# Side-chain replacements in a minibinder against a bacterial nuclease

An isoleucine sits among polar and positively charged residues on one helix of the target, a nuclease from Alphaproteobacteria. It marks the centre of the site covered by a 63-residue minibinder, which consists of an N-terminal loop and two helices.

Target sequence: MFRIFLIYFILLMFSQNTFSEEIKCSADKVAVIDADTISVCDLKIRLNGISAAERGHITYNSCKIRTKKIIHKSDEISCKLTGEKTYDRFVGICKLTNNNIIVDLQEKIVGSGCARDCKRYSHGRYVKFETDKSRNLPLPNYCN

Starting binder: QPNGSDSDGDKFSVEKVLNLMAIQERQHAARVAAGTNTEEDEREYEELMEFLEEQLAEARARA

Predicted complex (target, then binder):
Amino acid sequence: MFRIFLIYFILLMFSQNTFSEEIKCSADKVAVIDADTISVCDLKIRLNGISAAERGHITYNSCKIRTKKIIHKSDEISCKLTGEKTYDRFVGICKLTNNNIIVDLQEKIVGSGCARDCKRYSHGRYVKFETDKSRNLPLPNYCN
Amino acid sequence: QPNGSDSDGDKFSVEKVLNLMAIQERQHAARVAAGTNTEEDEREYEELMEFLEEQLAEARARA
């Protein structure tokens, strides 16, 4: 009875230590891979809850540029890491800071027309920021 | 290695910015030739090119 309880207690303590991780670095050190995938502090981040067009879509390169422009206006980026951790890519939610003003990166990308809400992972969080351009983007099946 | 080969954690290099500019110019010319270039498209094109010119200058200063 007590030995089993102690094992469960130890397992619960370890689980709590892995719930979330936050990384922060200067915005000028961010590399943009595409409009829903960036490198922050040399860590590749898949931006949670949004879906941008893939390579081959007419907006792919223009939206890479626009995502870089959005980030370039900022001083600092902070990403809260969620989901599975792999060698190459984490899932995260990122915020930009410019002169003490904090904005959600995913909101800005969607509002620029470069991504749309991915409801399965966002729970509809970004729908209100969508434009006609973002609503016309392809939506992968995994977003439903 | 992940599919980041065209932008692996690096800044907009001179070569990368020039390539992006060429792509934007070609796509703009195609919209104009097809008669599908709206006033909004023209404004967005000008904004992207202005930013890329800024990035090119910054990249050359680092070179």

In the starting model, binder residues Leu20, Gln24, Leu48, Phe51 and Leu52 surround that isoleucine, the target's Ile65. All structures and binding changes here are computed, with nothing measured in the lab. Each step alters the reference, meaning the best design so far, and is compared with it.

## Step 1: Q27I

Problem: What happens when isoleucine replaces Gln27 in the binder's first helix?

Solution: Predicted affinity decreases sharply. Gln27 rests against target Ile58 and hydrogen-bonds to its backbone, whereas the variant cannot be placed reliably on the target. Isoleucine's side chain cannot make that bond, which suggests the loss of a polar anchor. Gln27 stays.

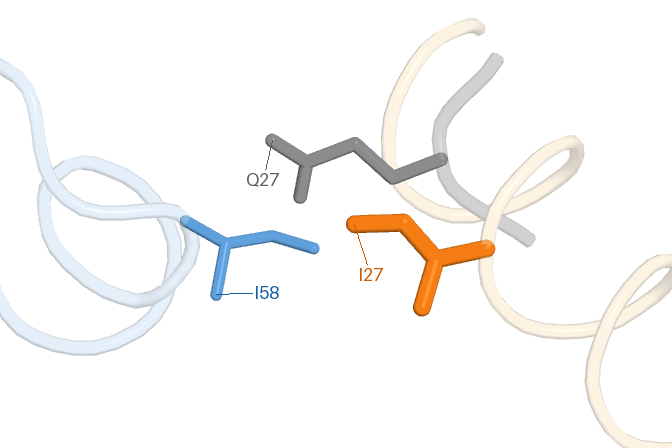
Q27I is shown beside target Ile58, with the old side chain gray, the new one orange and the target blue. Each close-up shows one of several predicted models, with close polar atoms joined by dashes; the text goes by what most predictions agree on, which may be fewer bonds.

## Step 2: D10A

Problem: Asp10 in the binder's loop becomes a small, neutral alanine. How does the design respond?

Solution: The replacement is predicted to boost binding. Aspartate only grazes target Ala31, while alanine settles against target Lys29 and makes a backbone hydrogen bond to Lys68. A smaller side chain may let the loop lie closer to the surface. D10A is carried forward.

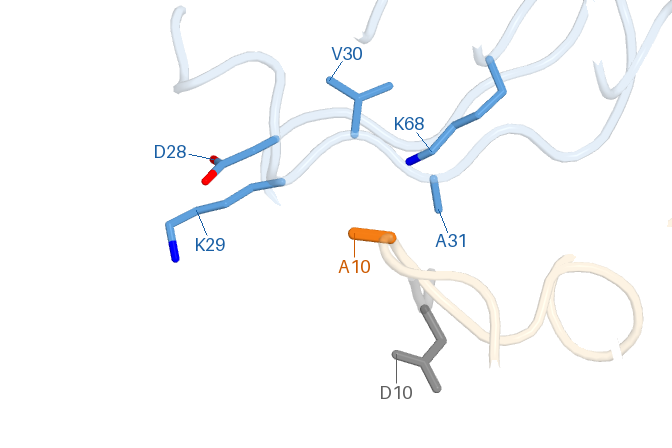
D10A appears with target Asp28, Lys29, Val30, Ala31 and Lys68.

## Step 3: A10M

Problem: How does methionine, long and nonpolar, compare with alanine at the same position?

Solution: Predicted binding is greatly reduced. Methionine keeps both the contact with target Lys29 and the backbone bond to Lys68, so the contacts do not explain the loss. Its bulk may be hard to accommodate. The reference keeps Ala10.

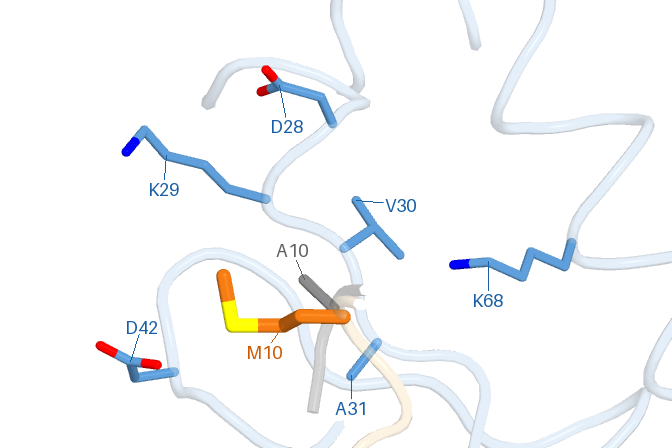
A10M is drawn among target residues including Lys29, Asp42 and Lys68.

## Step 4: D41E

Problem: In the binder's second helix, Asp41 becomes glutamate, equally charged but one carbon longer. What follows?

Solution: Predicted affinity decreases. In the reference, Asp41 forms a salt bridge with target Lys133, but Glu41 finds no lasting partner. The pairing apparently depends on geometry as well as charge. Asp41 remains.

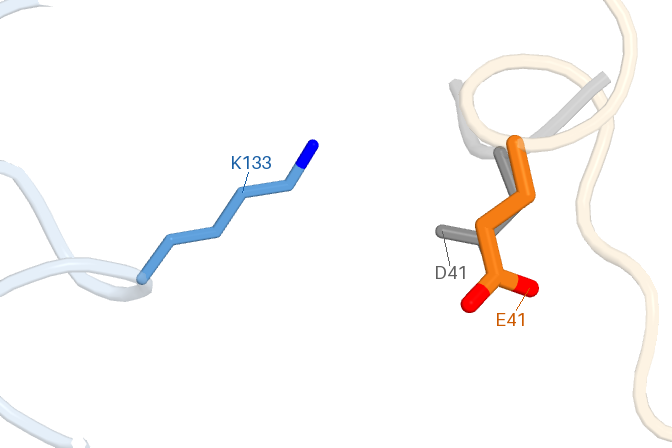
D41E is shown with target Lys133.

## Step 5: L52V

Problem: What is the effect of exchanging Leu52 in the second helix for valine, another hydrophobic residue?

Solution: This is predicted to diminish binding severely. Leu52 lies against target Ile65, and with valine no dependable bound arrangement emerges. The shorter side chain may fail to reach Ile65, and its branching next to the backbone is less suited to a helix. Leu52 is retained.

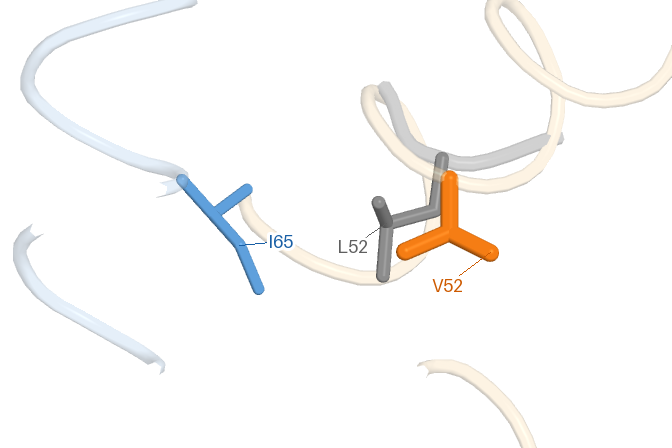
L52V is laid onto the earlier design's pose, beside target Ile65.

## Step 6: S7D

Problem: Aspartate replaces Ser7, adding a negative charge to the binder's loop. What is the result?

Solution: Predicted binding is improved. Ser7 has no consistent contact, and Asp7 merely brushes target Ile33, too little to explain the gain. Longer-range attraction to the site's lysines is one possibility. S7D joins D10A in the reference.

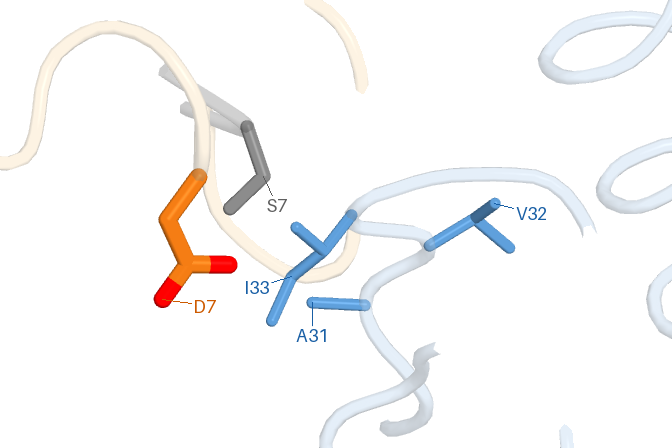
S7D appears with target Ala31, Val32 and Ile33.

## Step 7: A10R

Problem: How does the binder fare with a long, positively charged arginine in place of Ala10?

Solution: Predicted affinity decreases steeply. Arginine still touches target Lys29, hydrogen-bonds to its backbone and forms a salt bridge with target Asp42, but the backbone bond to Lys68 is gone. Together with the methionine result, this suggests that bulk here costs more than new contacts repay. Ala10 stays.

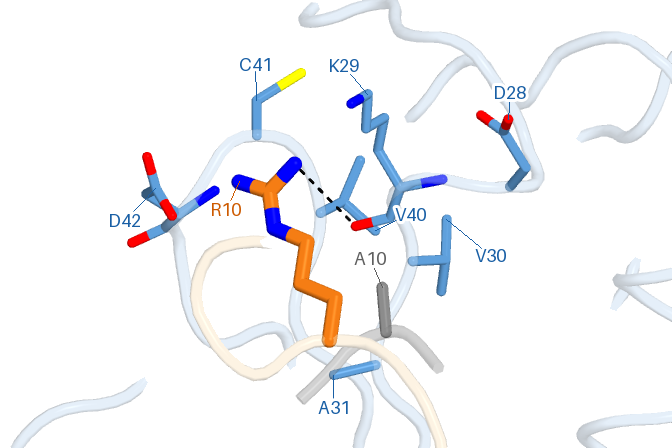
A10R is shown among target residues including Asp28, Lys29 and Asp42.

## Step 8: E44W

Problem: Glu44 in the second helix becomes a large, aromatic tryptophan. What does the model predict?

Solution: Predicted binding is strongly reduced. Glu44 forms salt bridges with target Arg66 and Lys133. Tryptophan lies against both, as well as target Ser62, Cys63 and Cys114, but offers no negative charge. Binder Ile23 also loses contact with target Asn61. The added packing probably cannot make up for the missing charge pairs, and Glu44 is kept.

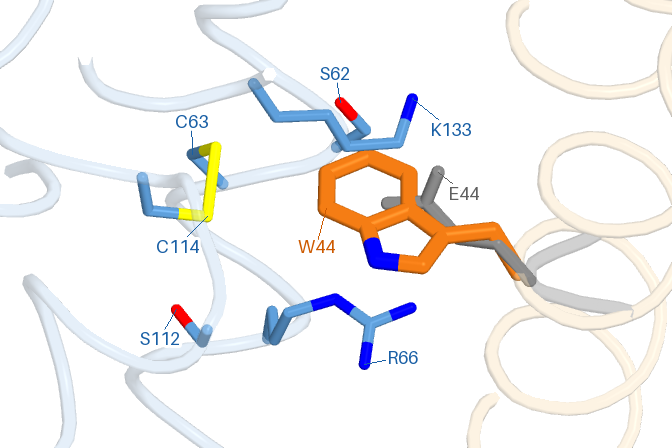
E44W is drawn with target Ser62, Cys63, Arg66, Ser112, Cys114 and Lys133.

## Step 9: F51I

Problem: What happens when isoleucine takes the place of Phe51 in the second helix?

Solution: The replacement is predicted to diminish binding greatly. The phenylalanine ring spans Ile65, Lys68, Lys69 and His72 along the target helix, whereas the variant's position on the target is uncertain. A smaller, branched side chain probably cannot cover the same patch. Phe51 remains.

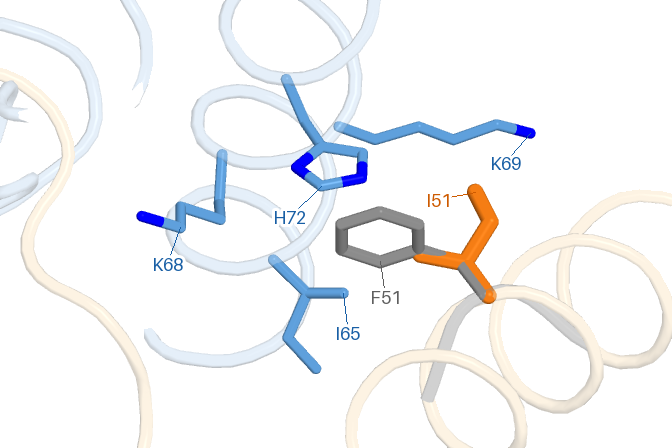
F51I is laid onto the earlier design's pose, with target Ile65, Lys68, Lys69 and His72.

## Step 10: Q55E

Problem: One helical turn further on, Gln55 becomes glutamate, similar in shape but negative. How does it compare?

Solution: Predicted affinity decreases. Both side chains only skim target Lys68 and His72, so the contacts leave the difference unexplained. Glutamate gains no salt bridge despite the nearby lysine. The reference keeps Gln55.

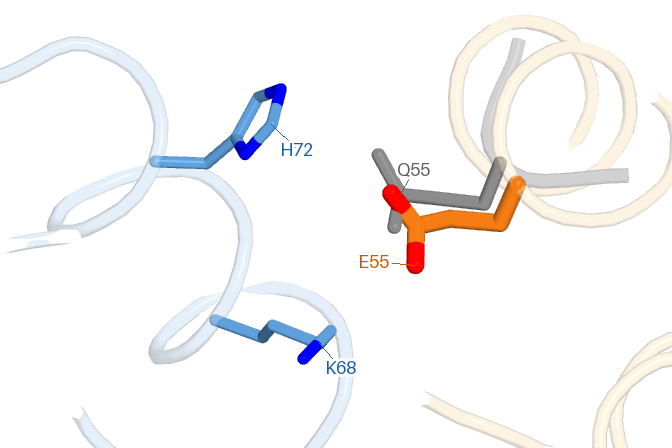
Q55E appears beside target Lys68 and His72.

## Step 11: E44M

Problem: What does a flexible, uncharged methionine do in place of binder Glu44?

Solution: Predicted binding is much reduced. The model finds no trustworthy placement for this variant, which cannot form glutamate's salt bridges with target Arg66 and Lys133. Since slender methionine and bulky tryptophan both fare badly, lost charge is the likelier common cause. Glu44 stays.

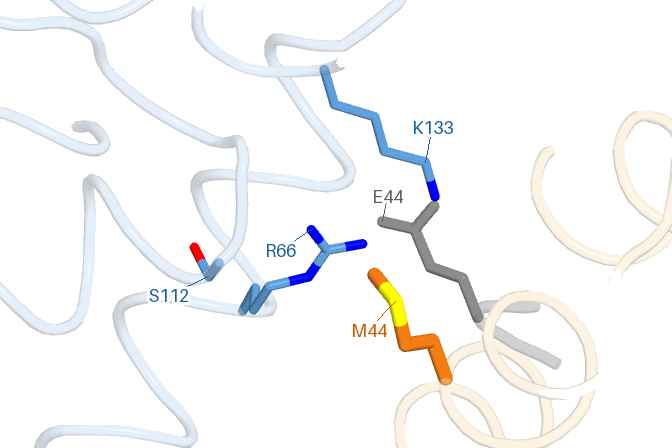
E44M is shown with target Arg66, Ser112 and Lys133.

## Step 12: F12W

Problem: Phe12 in the binder's loop becomes tryptophan. What is the effect of the larger ring system?

Solution: Predicted affinity increases. Phenylalanine rests on target Lys68 alone, while tryptophan also reaches Lys64 and the central Ile65. Lysines have long hydrocarbon stems, and the broader ring plausibly covers more of this nonpolar surface. F12W is carried forward.

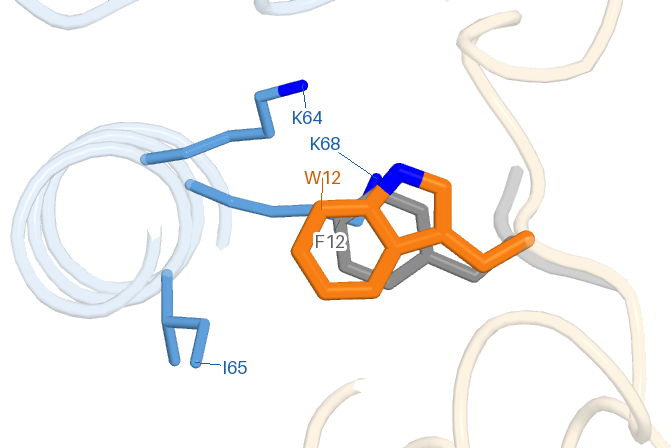
F12W is drawn beside target Lys64, Ile65 and Lys68.

## Step 13: E40D

Problem: What follows from shortening Glu40 in the second helix to aspartate?

Solution: Predicted binding is essentially unchanged. Glu40 pairs with target Lys133 in the starting design but hardly reaches it in the current reference, so there is probably little to lose. Asp40 has no stable contact, while binder Asp6 gains a salt bridge with target Arg55. Glu40 is retained.

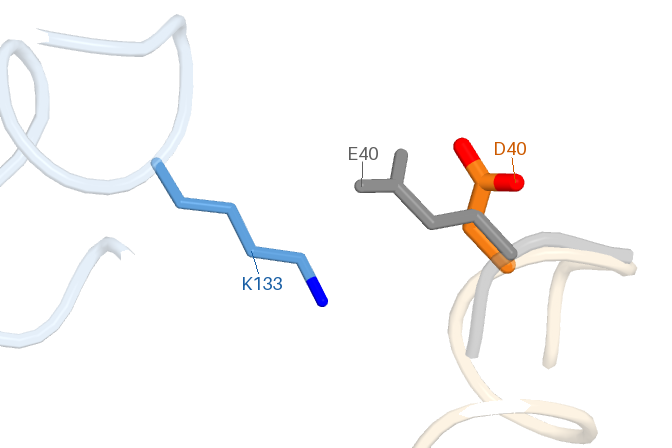
E40D appears with target Lys133.

## Step 14: Q1E

Problem: Glutamate replaces Gln1 at the binder's N-terminus. How does the design respond?

Solution: Predicted affinity stays about level. Neither residue keeps a contact with the target, which is consistent with a chain end that contributes little. The replacement is not adopted.

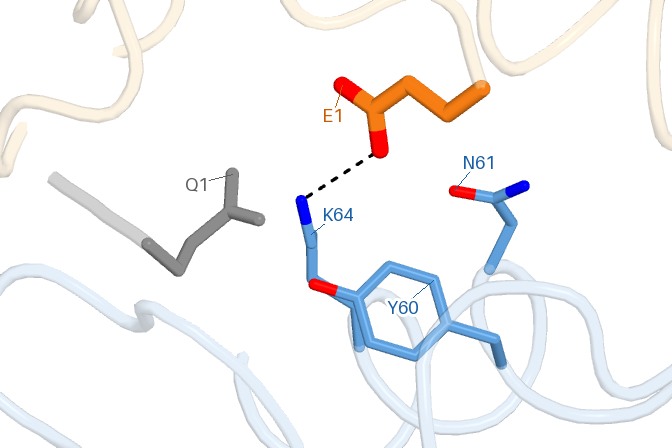
Q1E is shown with target Tyr60, Asn61 and Lys64, with the old binder laid onto the new pose.

## Step 15: A10S

Problem: Serine adds a hydroxyl group to binder Ala10. What is the outcome?

Solution: Predicted binding is about the same. Serine preserves the contact with target Lys29 and the backbone bond to Lys68, adding a contact with Val30 and a hydrogen bond to the Asp28 backbone. Elsewhere, binder Asp6 pairs with target Arg55 and binder Asp7 settles against target Ile33. These additions bring no clear benefit, but serine seems small enough to be tolerated. Ala10 remains.

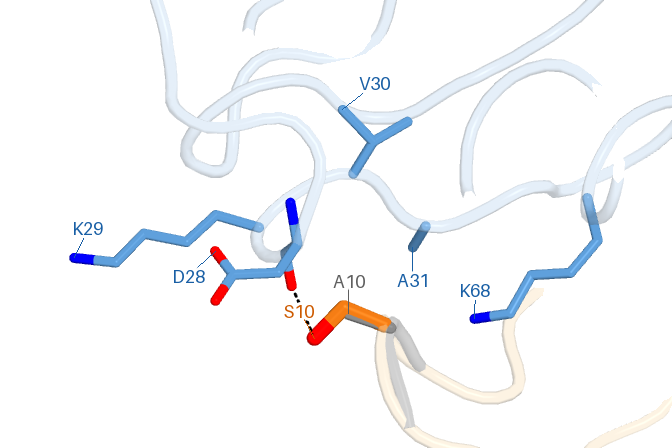
A10S is drawn with target Asp28, Lys29, Val30, Ala31 and Lys68.

## Step 16: N3S

Problem: What happens when Asn3, early in the binder's loop, becomes serine?

Solution: Predicted affinity is practically unchanged. Asparagine makes only glancing contact with target Lys44, and serine has no regular partner, so little appears to be at stake. Asn3 is kept.

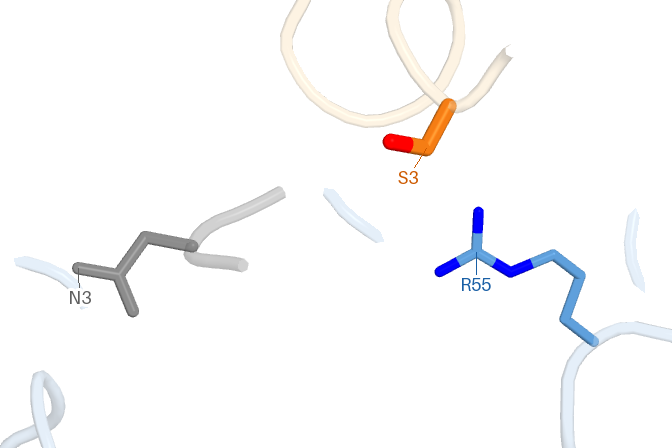
N3S appears with target Arg55, with the old binder laid onto the new pose.

## The design with S7D, D10A and F12W

The best design in the series combines these three loop replacements, and its predicted binding is greatly improved over the start. Its interface is modelled with confidence, although binder Lys16 sits near the like-charged target Lys64.

Final binder: QPNGSDDDGAKWSVEKVLNLMAIQERQHAARVAAGTNTEEDEREYEELMEFLEEQLAEARARA

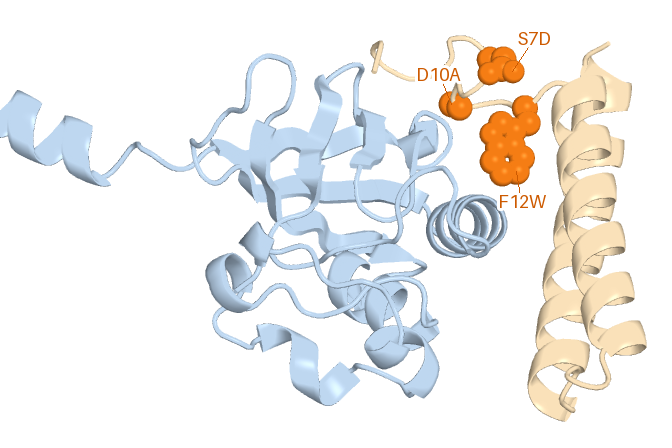
The whole final complex has the target in pale blue, the binder in pale orange and the side chains that differ from the start as orange spheres.

## What this target wants from a binder

The predictions favor a largely hydrophobic cover over target Ile65 and the neighbouring lysine stems, with tryptophan at binder position 12, phenylalanine at 51 and leucine at 52. Binder Leu20, Ile23, Gln24 and Leu48 also lie against this target helix, though no step tests them.

Around that centre, they favor well-placed polar partners: binder Gln27 for the backbone of target Ile58, Asp41 for target Lys133, and Glu44 for target Arg66 and Lys133. In the binder's loop, position 10 suits a small residue, alanine or serine, and position 7 prefers aspartate to serine. Positions 1, 3 and 40 tolerate the conservative replacements tried.

The changes to avoid, according to the predictions, are long side chains at binder position 10, nonpolar residues at 27 or 44, smaller branched residues at 51 or 52, and glutamate at 41 or 55. Extra contacts alone are a poor guide, because size, reach and charge need to suit each part of the site.